Mutational analysis of a nanobody directed at ADP-ribosylation factor

The target is a eukaryotic ADP-ribosylation factor, a small GTPase that regulates membrane traffic. The site comprises part of a helix, a β-strand and the loop that joins them.

Target sequence: MGLTISSLFNRLFGKRQVRILMVGLDAAGKTTILYKLKLGEIVTTIPTIGFNVETVEYKNISFTVWDVGGQDKIRPLWRHYFQNTQGLIFVVDSNDKERIEESREELHKMLNEDELRDATLLVFANKQDLPNAMTAAELTDKLGLHNLRSRQWYIQATCATQGHGLYEGLDWLSNQLSKT

Starting sequence of the binder, a 125-residue nanobody: QVQLQESGGGLVQAGGSLRLSCAASGRNFSEYAFGWFRQAPGKEREFVATIYSSGGSTYYTDSVKGRFTISRDNAKNTVYLQMNSLKPDDTAVYYCAAGAIYRGPSDEESTYKYWGQGTQVTVSS

Here is the predicted structure of the unmutated complex.
Amino acid sequence: MGLTISSLFNRLFGKRQVRILMVGLDAAGKTTILYKLKLGEIVTTIPTIGFNVETVEYKNISFTVWDVGGQDKIRPLWRHYFQNTQGLIFVVDSNDKERIEESREELHKMLNEDELRDATLLVFANKQDLPNAMTAAELTDKLGLHNLRSRQWYIQATCATQGHGLYEGLDWLSNQLSKT
Amino acid sequence: QVQLQESGGGLVQAGGSLRLSCAASGRNFSEYAFGWFRQAPGKEREFVATIYSSGGSTYYTDSVKGRFTISRDNAKNTVYLQMNSLKPDDTAVYYCAAGAIYRGPSDEESTYKYWGQGTQVTVSS
Repeated sequence: MGLTISSLFNRLFGKRQVRILMVGLDAAGKTTILYKLKLGEIVTTIPTIGFNVETVEYKNISFTVWDVGGQDKIRPLWRHYFQNTQGLIFVVDSNDKERIEESREELHKMLNEDELRDATLLVFANKQDLPNAMTAAELTDKLGLHNLRSRQWYIQATCATQGHGLYEGLDWLSNQLSKT
Repeated sequence: QVQLQESGGGLVQAGGSLRLSCAASGRNFSEYAFGWFRQAPGKEREFVATIYSSGGSTYYTDSVKGRFTISRDNAKNTVYLQMNSLKPDDTAVYYCAAGAIYRGPSDEESTYKYWGQGTQVTVSS
């Protein structure tokens, strides 16, 4: 019997509720990753025009997913989802050099939210199968991860369409969350 | 697996300079971030500086910024800490540490898996 992504979350079943946010710029591959988790039905909610939220529930664990960036008017609505969040997954398109600075800015805006100060950070450097993609090491620098203090973080190279790297990243994240 | 051995410690007068070396043995030197930590008598071990494998990204604790420089030579599998304008408060055992480049935070001991035995630095007034 092979190892499955859903089995990693067995570590967390002793906890009351585990909320994980997965965010990133549009087209980074978040929906593909959510499908690859095979955790159940994905439910889409549209709180307002331009703000699409995808949610999947798996026992005591919830994943909530949306695109960062866009109009500042939508950002106050995001705070509803920050409450009691234990994990933050930030997905970046490793081949999108033109928007990497925007990704960095959005990441650090999220990390500066008071409700997220204790959240463990997993970065998926997605689309690593593309020949000119930035490496995870390059993205560590470009996203400013080495400057983070008092926050556990990990960056994992992934190819979501192939499923590569997802298990390794979520293995780390679930292990970190099991300790809190 | 990485084995780390510090050298270059000693006695130096305040205002002087000292260069610490950390020889790393084992595979995949380039896949590690390296840090220097120090422990003064009666105090907890504290972060000093870190260096990542490529790009030369470095980070320093505030009390050593502008005086200390961390560097690495991948051809020699060696990490250095150049310590200038030394103060008596810099007196400590200095430890080299290695950890994976894909995780942080770089200023916490728990990020680093491999540790050297330490080298004594004493700064006289």

All structures and mutational effects described here come from computation, and none has been measured in the laboratory. Numbering is sequential along each chain and follows no antibody scheme. Every mutation is in the binder, and target residues are identified as such. Each candidate is made from, and compared with, the parent sequence, meaning the best design up to that point.

1. The first candidate carries T58I+Y59L in CDR2. T58 has no persistent contact with the target, while Y59 lies against target R149 and hydrogen-bonds to it. The pair is computed to be favorable and is carried forward. I58 also lacks a persistent contact, and L59 rests on target R149 without the hydrogen bond. Leucine may suit the aliphatic part of that arginine, although the two mutations are not separated here.

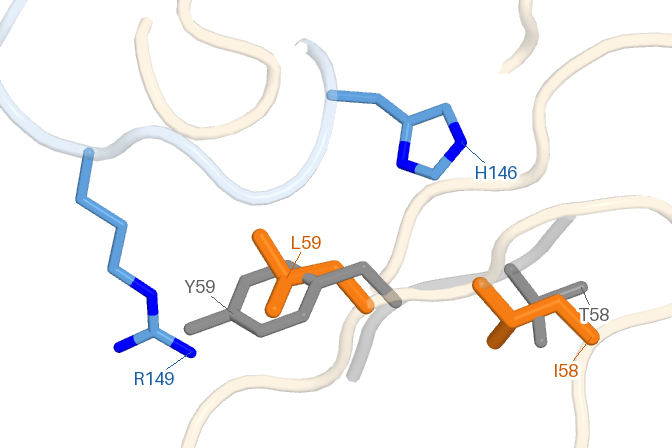
T58I+Y59L near target H146 and R149, with old side chains in gray, new ones in orange and target residues in blue. Here and below, any dashes link polar atoms that lie close in one sampled model; the discussion ignores those that don't recur across predictions.

2. L59Y restores the tyrosine while keeping I58, replacing a leucine that rests on target R149. The reversion is computed to be unfavorable, so L59 stays. Y59 now meets target H146 and hydrogen-bonds to its backbone and to target N147, but Y52 loses contact with target T140, and I101 with target A137. Accommodating the ring may shift the binder away from the helix.

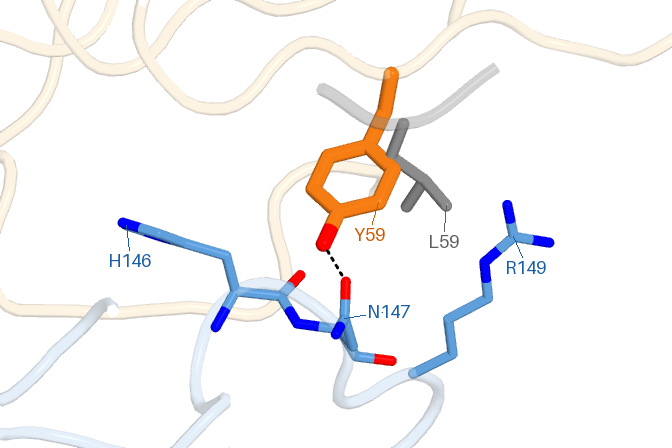
L59Y with target H146, N147 and R149.

3. Y52W enlarges a CDR2 aromatic residue that lies against target T140 and H146. This mutation is computed to be strongly unfavorable, and the parent sequence is kept. The candidate cannot be placed reliably on the target, so there are no contacts to explain the result.

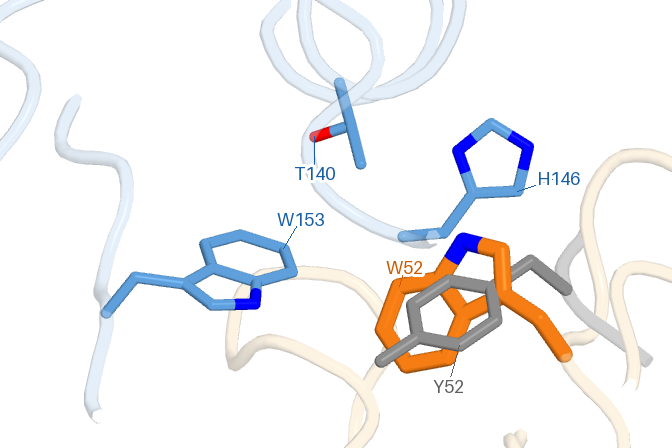
Y52W with target T140, H146 and W153.

4. In CDR3, S106F replaces a serine that hydrogen-bonds to the backbone of target H146. The change is computed to be favorable and enters the parent sequence. F106 gives up that bond and lies against target H146 and W153. Burying a phenyl ring beside these aromatic residues probably outweighs the lost polar interaction.

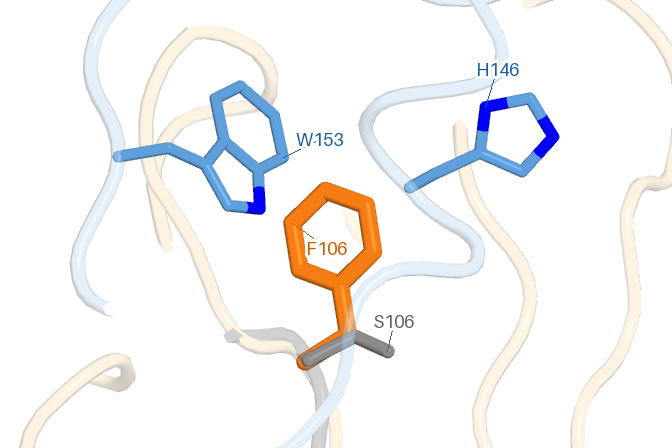
S106F with target H146 and W153.

5. Y102L+P105G alters the stretch of CDR3 that runs along the target strand. Y102 touches target A136 and I155 and shares a backbone hydrogen bond with the latter, while P105 sits against target R149 through Q152. The combination is computed to be strongly unfavorable and is dropped. L102 keeps the tyrosine's contacts and adds target A137. G105 trades the proline's packing for a backbone hydrogen bond with target R151, and D107 exchanges its salt bridge to target R149 for a bond to the backbone of target S150. Loss of the rigid proline is a plausible cause, but neither mutation is tested alone.

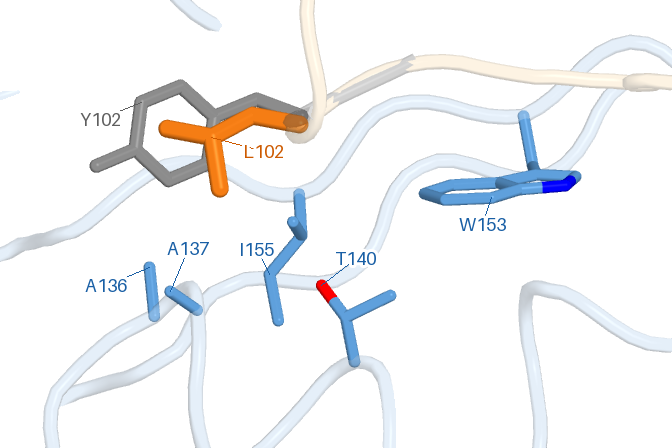
Y102L with target A136, A137, T140, W153 and I155.

6. L59Y is introduced with F106 now present, in a parent sequence where L59 only grazes target H146, N147 and R149. It is again computed to be unfavorable, and leucine is retained. Y59 lies along target R149 and hydrogen-bonds to it, while Y52 loses its packing against target D141. As in candidate 2, a polar gain at the loop seems to cost contact at the helix.

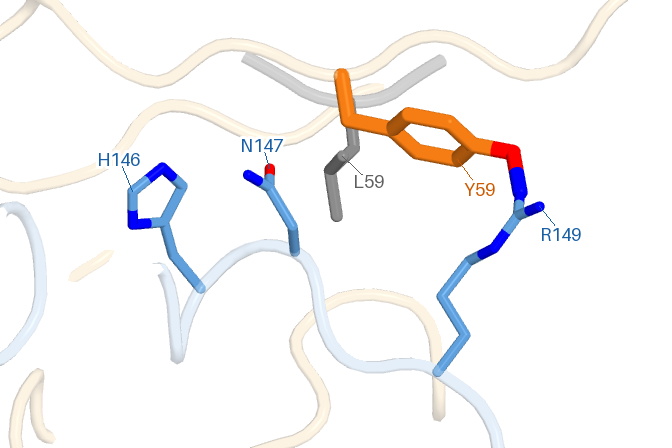
L59Y beside target H146, N147 and R149.

7. F106P puts proline in place of the ring that contacts target H146 and W153. The effect is computed to be strongly unfavorable, leaving F106 in place. No dependable model of the complex emerges. Proline removes the aromatic surface and constrains the backbone directly after P105, and either change could be responsible.

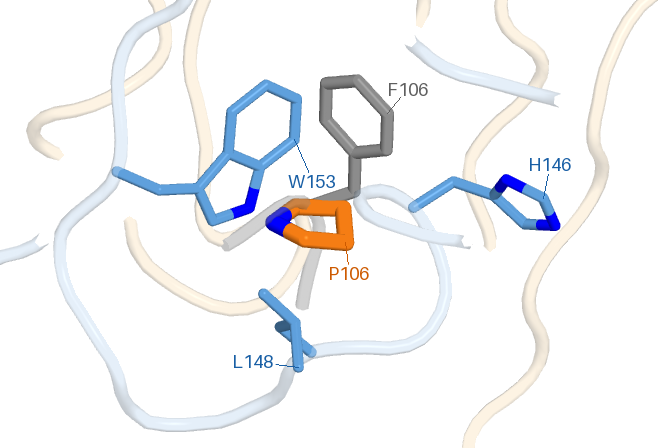
F106P with target H146, L148 and W153.

8. G104P replaces a glycine whose backbone hydrogen-bonds to that of target W153. The candidate is computed to be strongly unfavorable and is set aside. Its position on the target is unresolved. Proline has no amide hydrogen and adds a ring where the chains approach closely, so it probably disrupts the strand pairing.

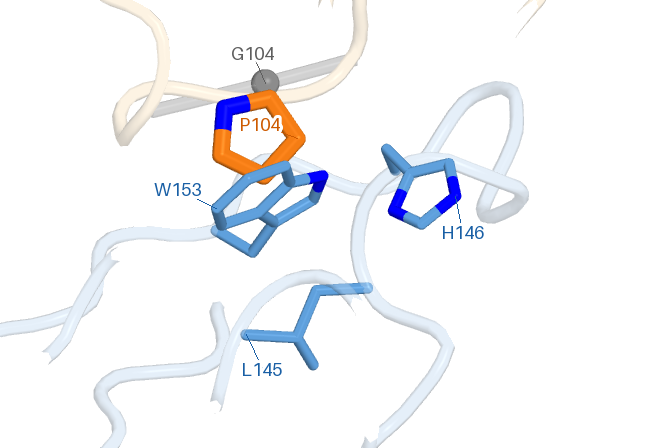
G104P superimposed on the pose of the parent sequence, with target L145, H146 and W153.

9. Y52W is made in the parent sequence containing F106, where Y52 hydrogen-bonds to target D141 and lies against both it and target H146. Here the mutation is computed to be favorable, and it is adopted. W52 loses the hydrogen bond but spans target T140, D141 and H146, while S57 gains a bond to target N147. Only S106F distinguishes this candidate from candidate 3, suggesting that F106 steadies a pose in which the broader indole can fit.

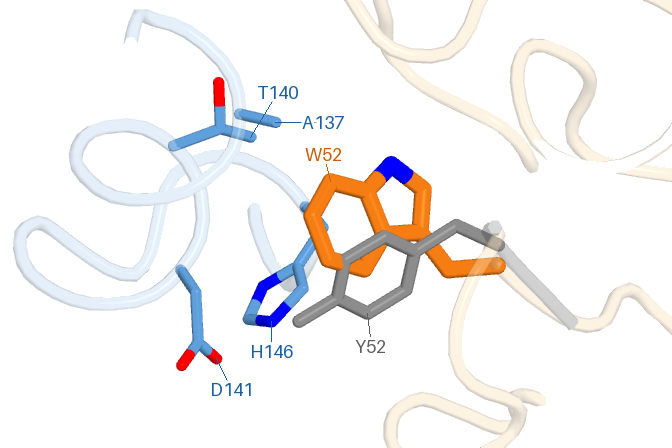
Y52W with target A137, T140, D141 and H146.

10. L59I+F106L changes a leucine that brushes target H146 and R149, together with the phenylalanine that meets target H146 and W153. Computed to be strongly unfavorable, the pair is not kept. I59 rests on target R149, and the I101 backbone gains a hydrogen bond to target H146, but L106 reaches only that histidine. W52 also parts from target T140 and D141, and S57 from target H146. The missing aromatic ring may unsettle the wider interface, though L59I could contribute.

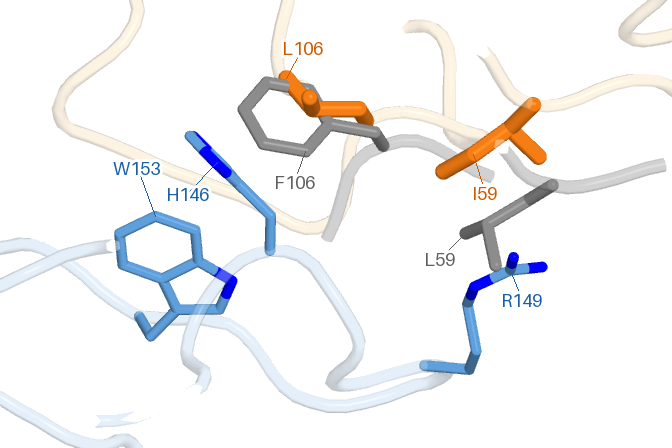
L59I+F106L with target H146, R149 and W153.

11. W52S+Y102T replaces two aromatic residues with small hydroxyl-bearing ones. W52 covers target T140, D141 and H146, while Y102 touches target A136, A137 and I155 and pairs with the backbone of the last. This combination is computed to be favorable and becomes the parent sequence. S52 still touches target H146, and both S52 and S54 gain hydrogen bonds to target D141. T50 now contacts and hydrogen-bonds to target H146, although S57 loses its bond to target N147. T102 keeps the packing and backbone bond with target I155. Smaller side chains may let the CDR2 hydroxyls gather around the target carboxylate, but the benefit cannot be assigned to either mutation alone.

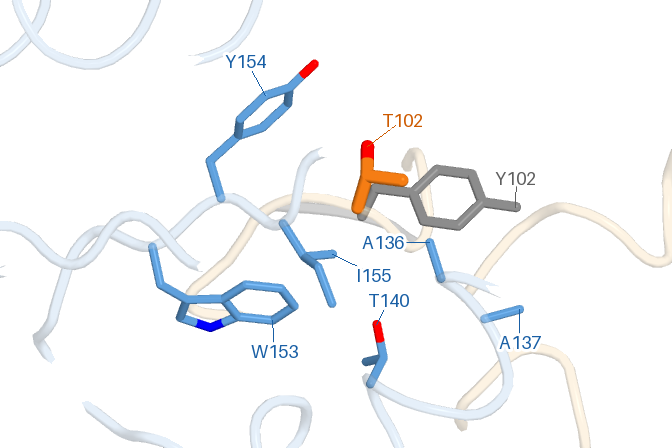
Y102T with target A136, A137, T140, W153, Y154 and I155.

12. F106I substitutes a branched aliphatic side chain for the ring beside target H146 and W153. The substitution is computed to be strongly unfavorable, so phenylalanine remains. I106 touches target H146 but misses target W153, and the I58 backbone loses a hydrogen bond to target N147. Together with the serine, proline and leucine variants, this suggests that bridging the two target residues takes a large, flat side chain.

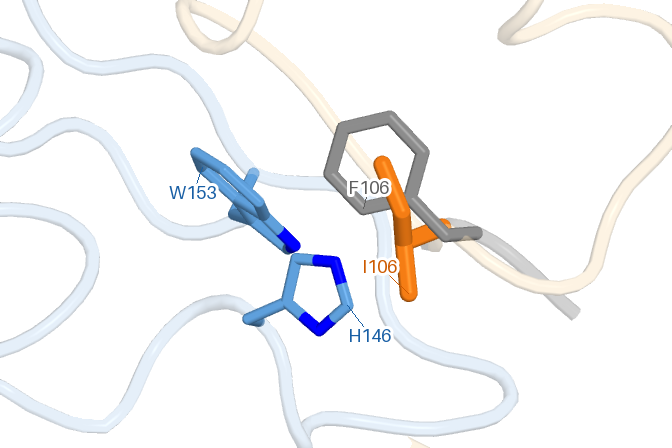
F106I with target H146 and W153.

13. L59Y+T102Y restores two starting tyrosines. L59 lies against target N147 and R149, and T102 meets target I155 through packing and a backbone hydrogen bond. The double reversion is computed to be unfavorable and is discarded. Y59 contacts and hydrogen-bonds to target R149, and Y102 adds contact with target A136, but the I101 backbone loses its bond to target T140. The result fits the earlier cost of Y59, leaving the share due to Y102 uncertain.

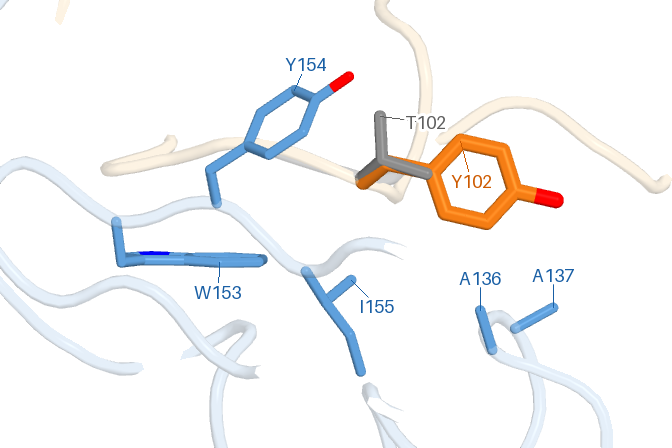
T102Y with target A136, A137, W153, Y154 and I155.

14. A100S adds a hydroxyl at a CDR3 position that has no lasting contact with the target. Its effect is computed to be about neutral, and the parent sequence keeps alanine. S100 likewise forms no lasting contact, which probably explains the indifference.

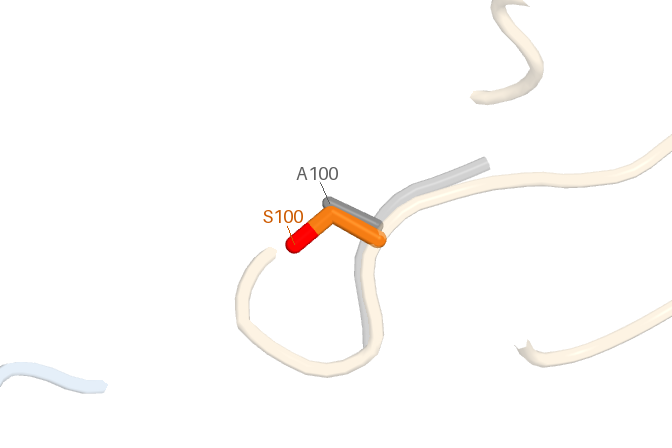
A100S, with no target residue near enough to be drawn.

15. T102W places an indole where threonine touches target I155 and pairs with its backbone. The mutation is computed to be unfavorable and is not adopted. W102 preserves the backbone bond but leans on target Y154 instead. D62 gains a salt bridge to target R149, and D107 hydrogen-bonds to target S150. These gains do not explain the outcome, which may reflect a poor fit of the bulky ring beside the strand.

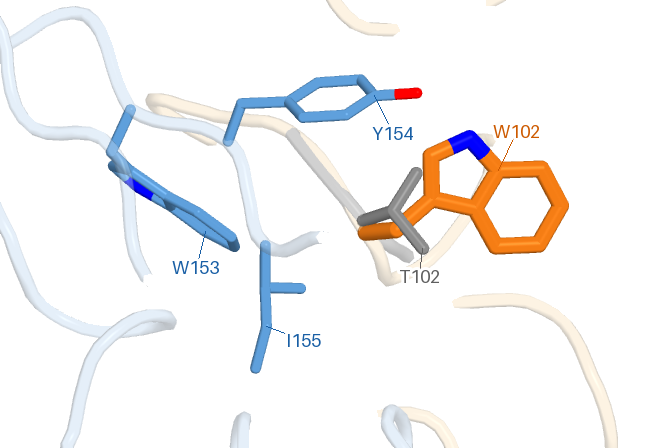
T102W with target W153, Y154 and I155.

16. G104L adds a side chain to the residue paired with the backbone of target W153. This change is computed to be strongly unfavorable, and glycine stays. The model offers no trustworthy bound arrangement. Unlike proline, leucine retains the amide hydrogen, so the two results together suggest that the position needs the small size or backbone freedom of glycine.

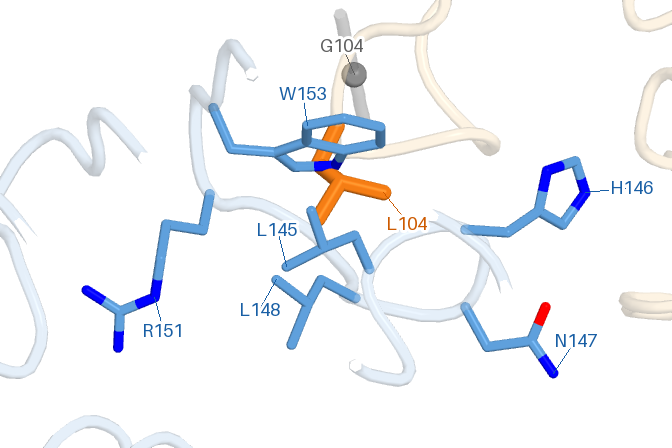
G104L superimposed on the pose of the parent sequence, with target L145, H146, N147, L148, R151 and W153.

17. R103G removes a side chain that lies against target Y154. The removal is computed to be unfavorable, and arginine is kept. G103 makes only glancing contact with target W153 and Y154, although D62 gains a salt bridge to target R149 and D107 a bond to the backbone of target S150. Lost packing on the tyrosine and a more flexible CDR3 are both plausible costs.

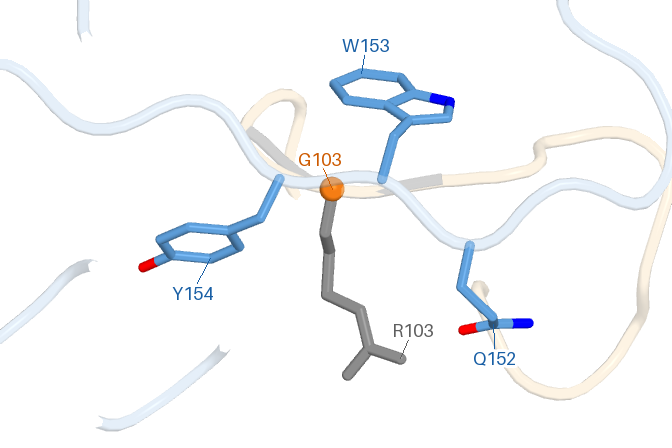
R103G with target Q152, W153 and Y154.

18. I58T+T102D alters I58, whose backbone hydrogen-bonds to target N147, and T102, which touches target I155 and pairs with its backbone. The pair is computed to be roughly neutral, so the parent sequence stands. T58 only skims target N147, while D102 keeps the backbone bond and moves its side-chain contact to target Y154. D107 gains a bond to the backbone of target S150. Both positions may tolerate small polar residues, although opposing effects could also cancel.

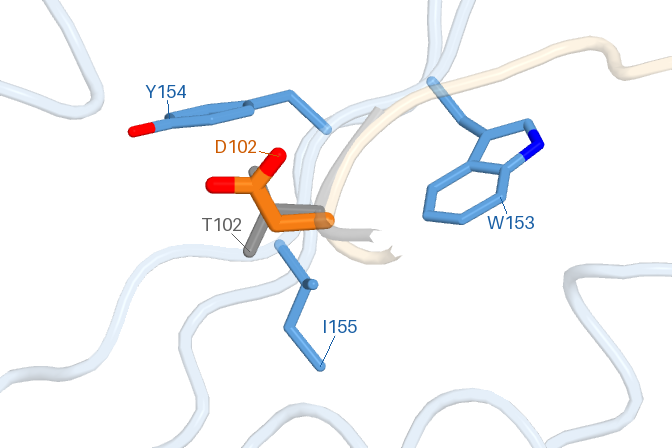
T102D with target W153, Y154 and I155.

The best design overall is candidate 11, which carries Y52S+T58I+Y59L+Y102T+S106F relative to the start. It is computed to be far more favorable than the starting nanobody, and its interface is predicted with moderate confidence.

Final sequence: QVQLQESGGGLVQAGGSLRLSCAASGRNFSEYAFGWFRQAPGKEREFVATISSSGGSILYTDSVKGRFTISRDNAKNTVYLQMNSLKPDDTAVYYCAAGAITRGPFDEESTYKYWGQGTQVTVSS

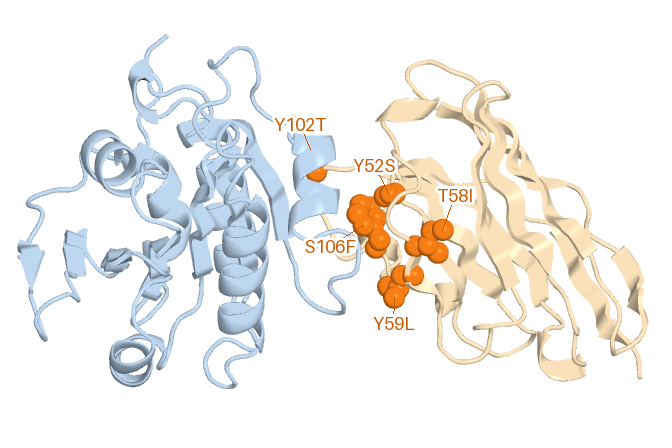
The whole final complex, with the target in pale blue, the binder in pale orange and side chains that differ from the start as orange spheres.

Against this target, the predictions favor a CDR3 that pairs with the target strand, joining the backbones of binder positions 102 and 104 to target I155 and W153. They favor glycine at 104, arginine over glycine at 103 beside target Y154, and phenylalanine at 106 across target H146 and W153. Threonine serves at 102, and aspartate may be tolerated. At the target loop, the preferred model retains the packing of P105, a salt bridge from D107 to target R149 and a hydrogen bond from E108 to target Q152, although none of these binder residues is mutated alone.

In CDR2, the favored arrangement has small hydroxyl-bearing residues at 50, 52, 54 and 57 around target D141 and H146, with leucine at 59 beside target N147 and R149. The computed effect of tryptophan at 52 depends on the surrounding sequence. The predictions argue against proline or leucine at 104, loss of the aromatic ring at 106, tryptophan at 102 and tyrosine at 59, even though the last two bring additional hydrogen bonds to the modelled interface.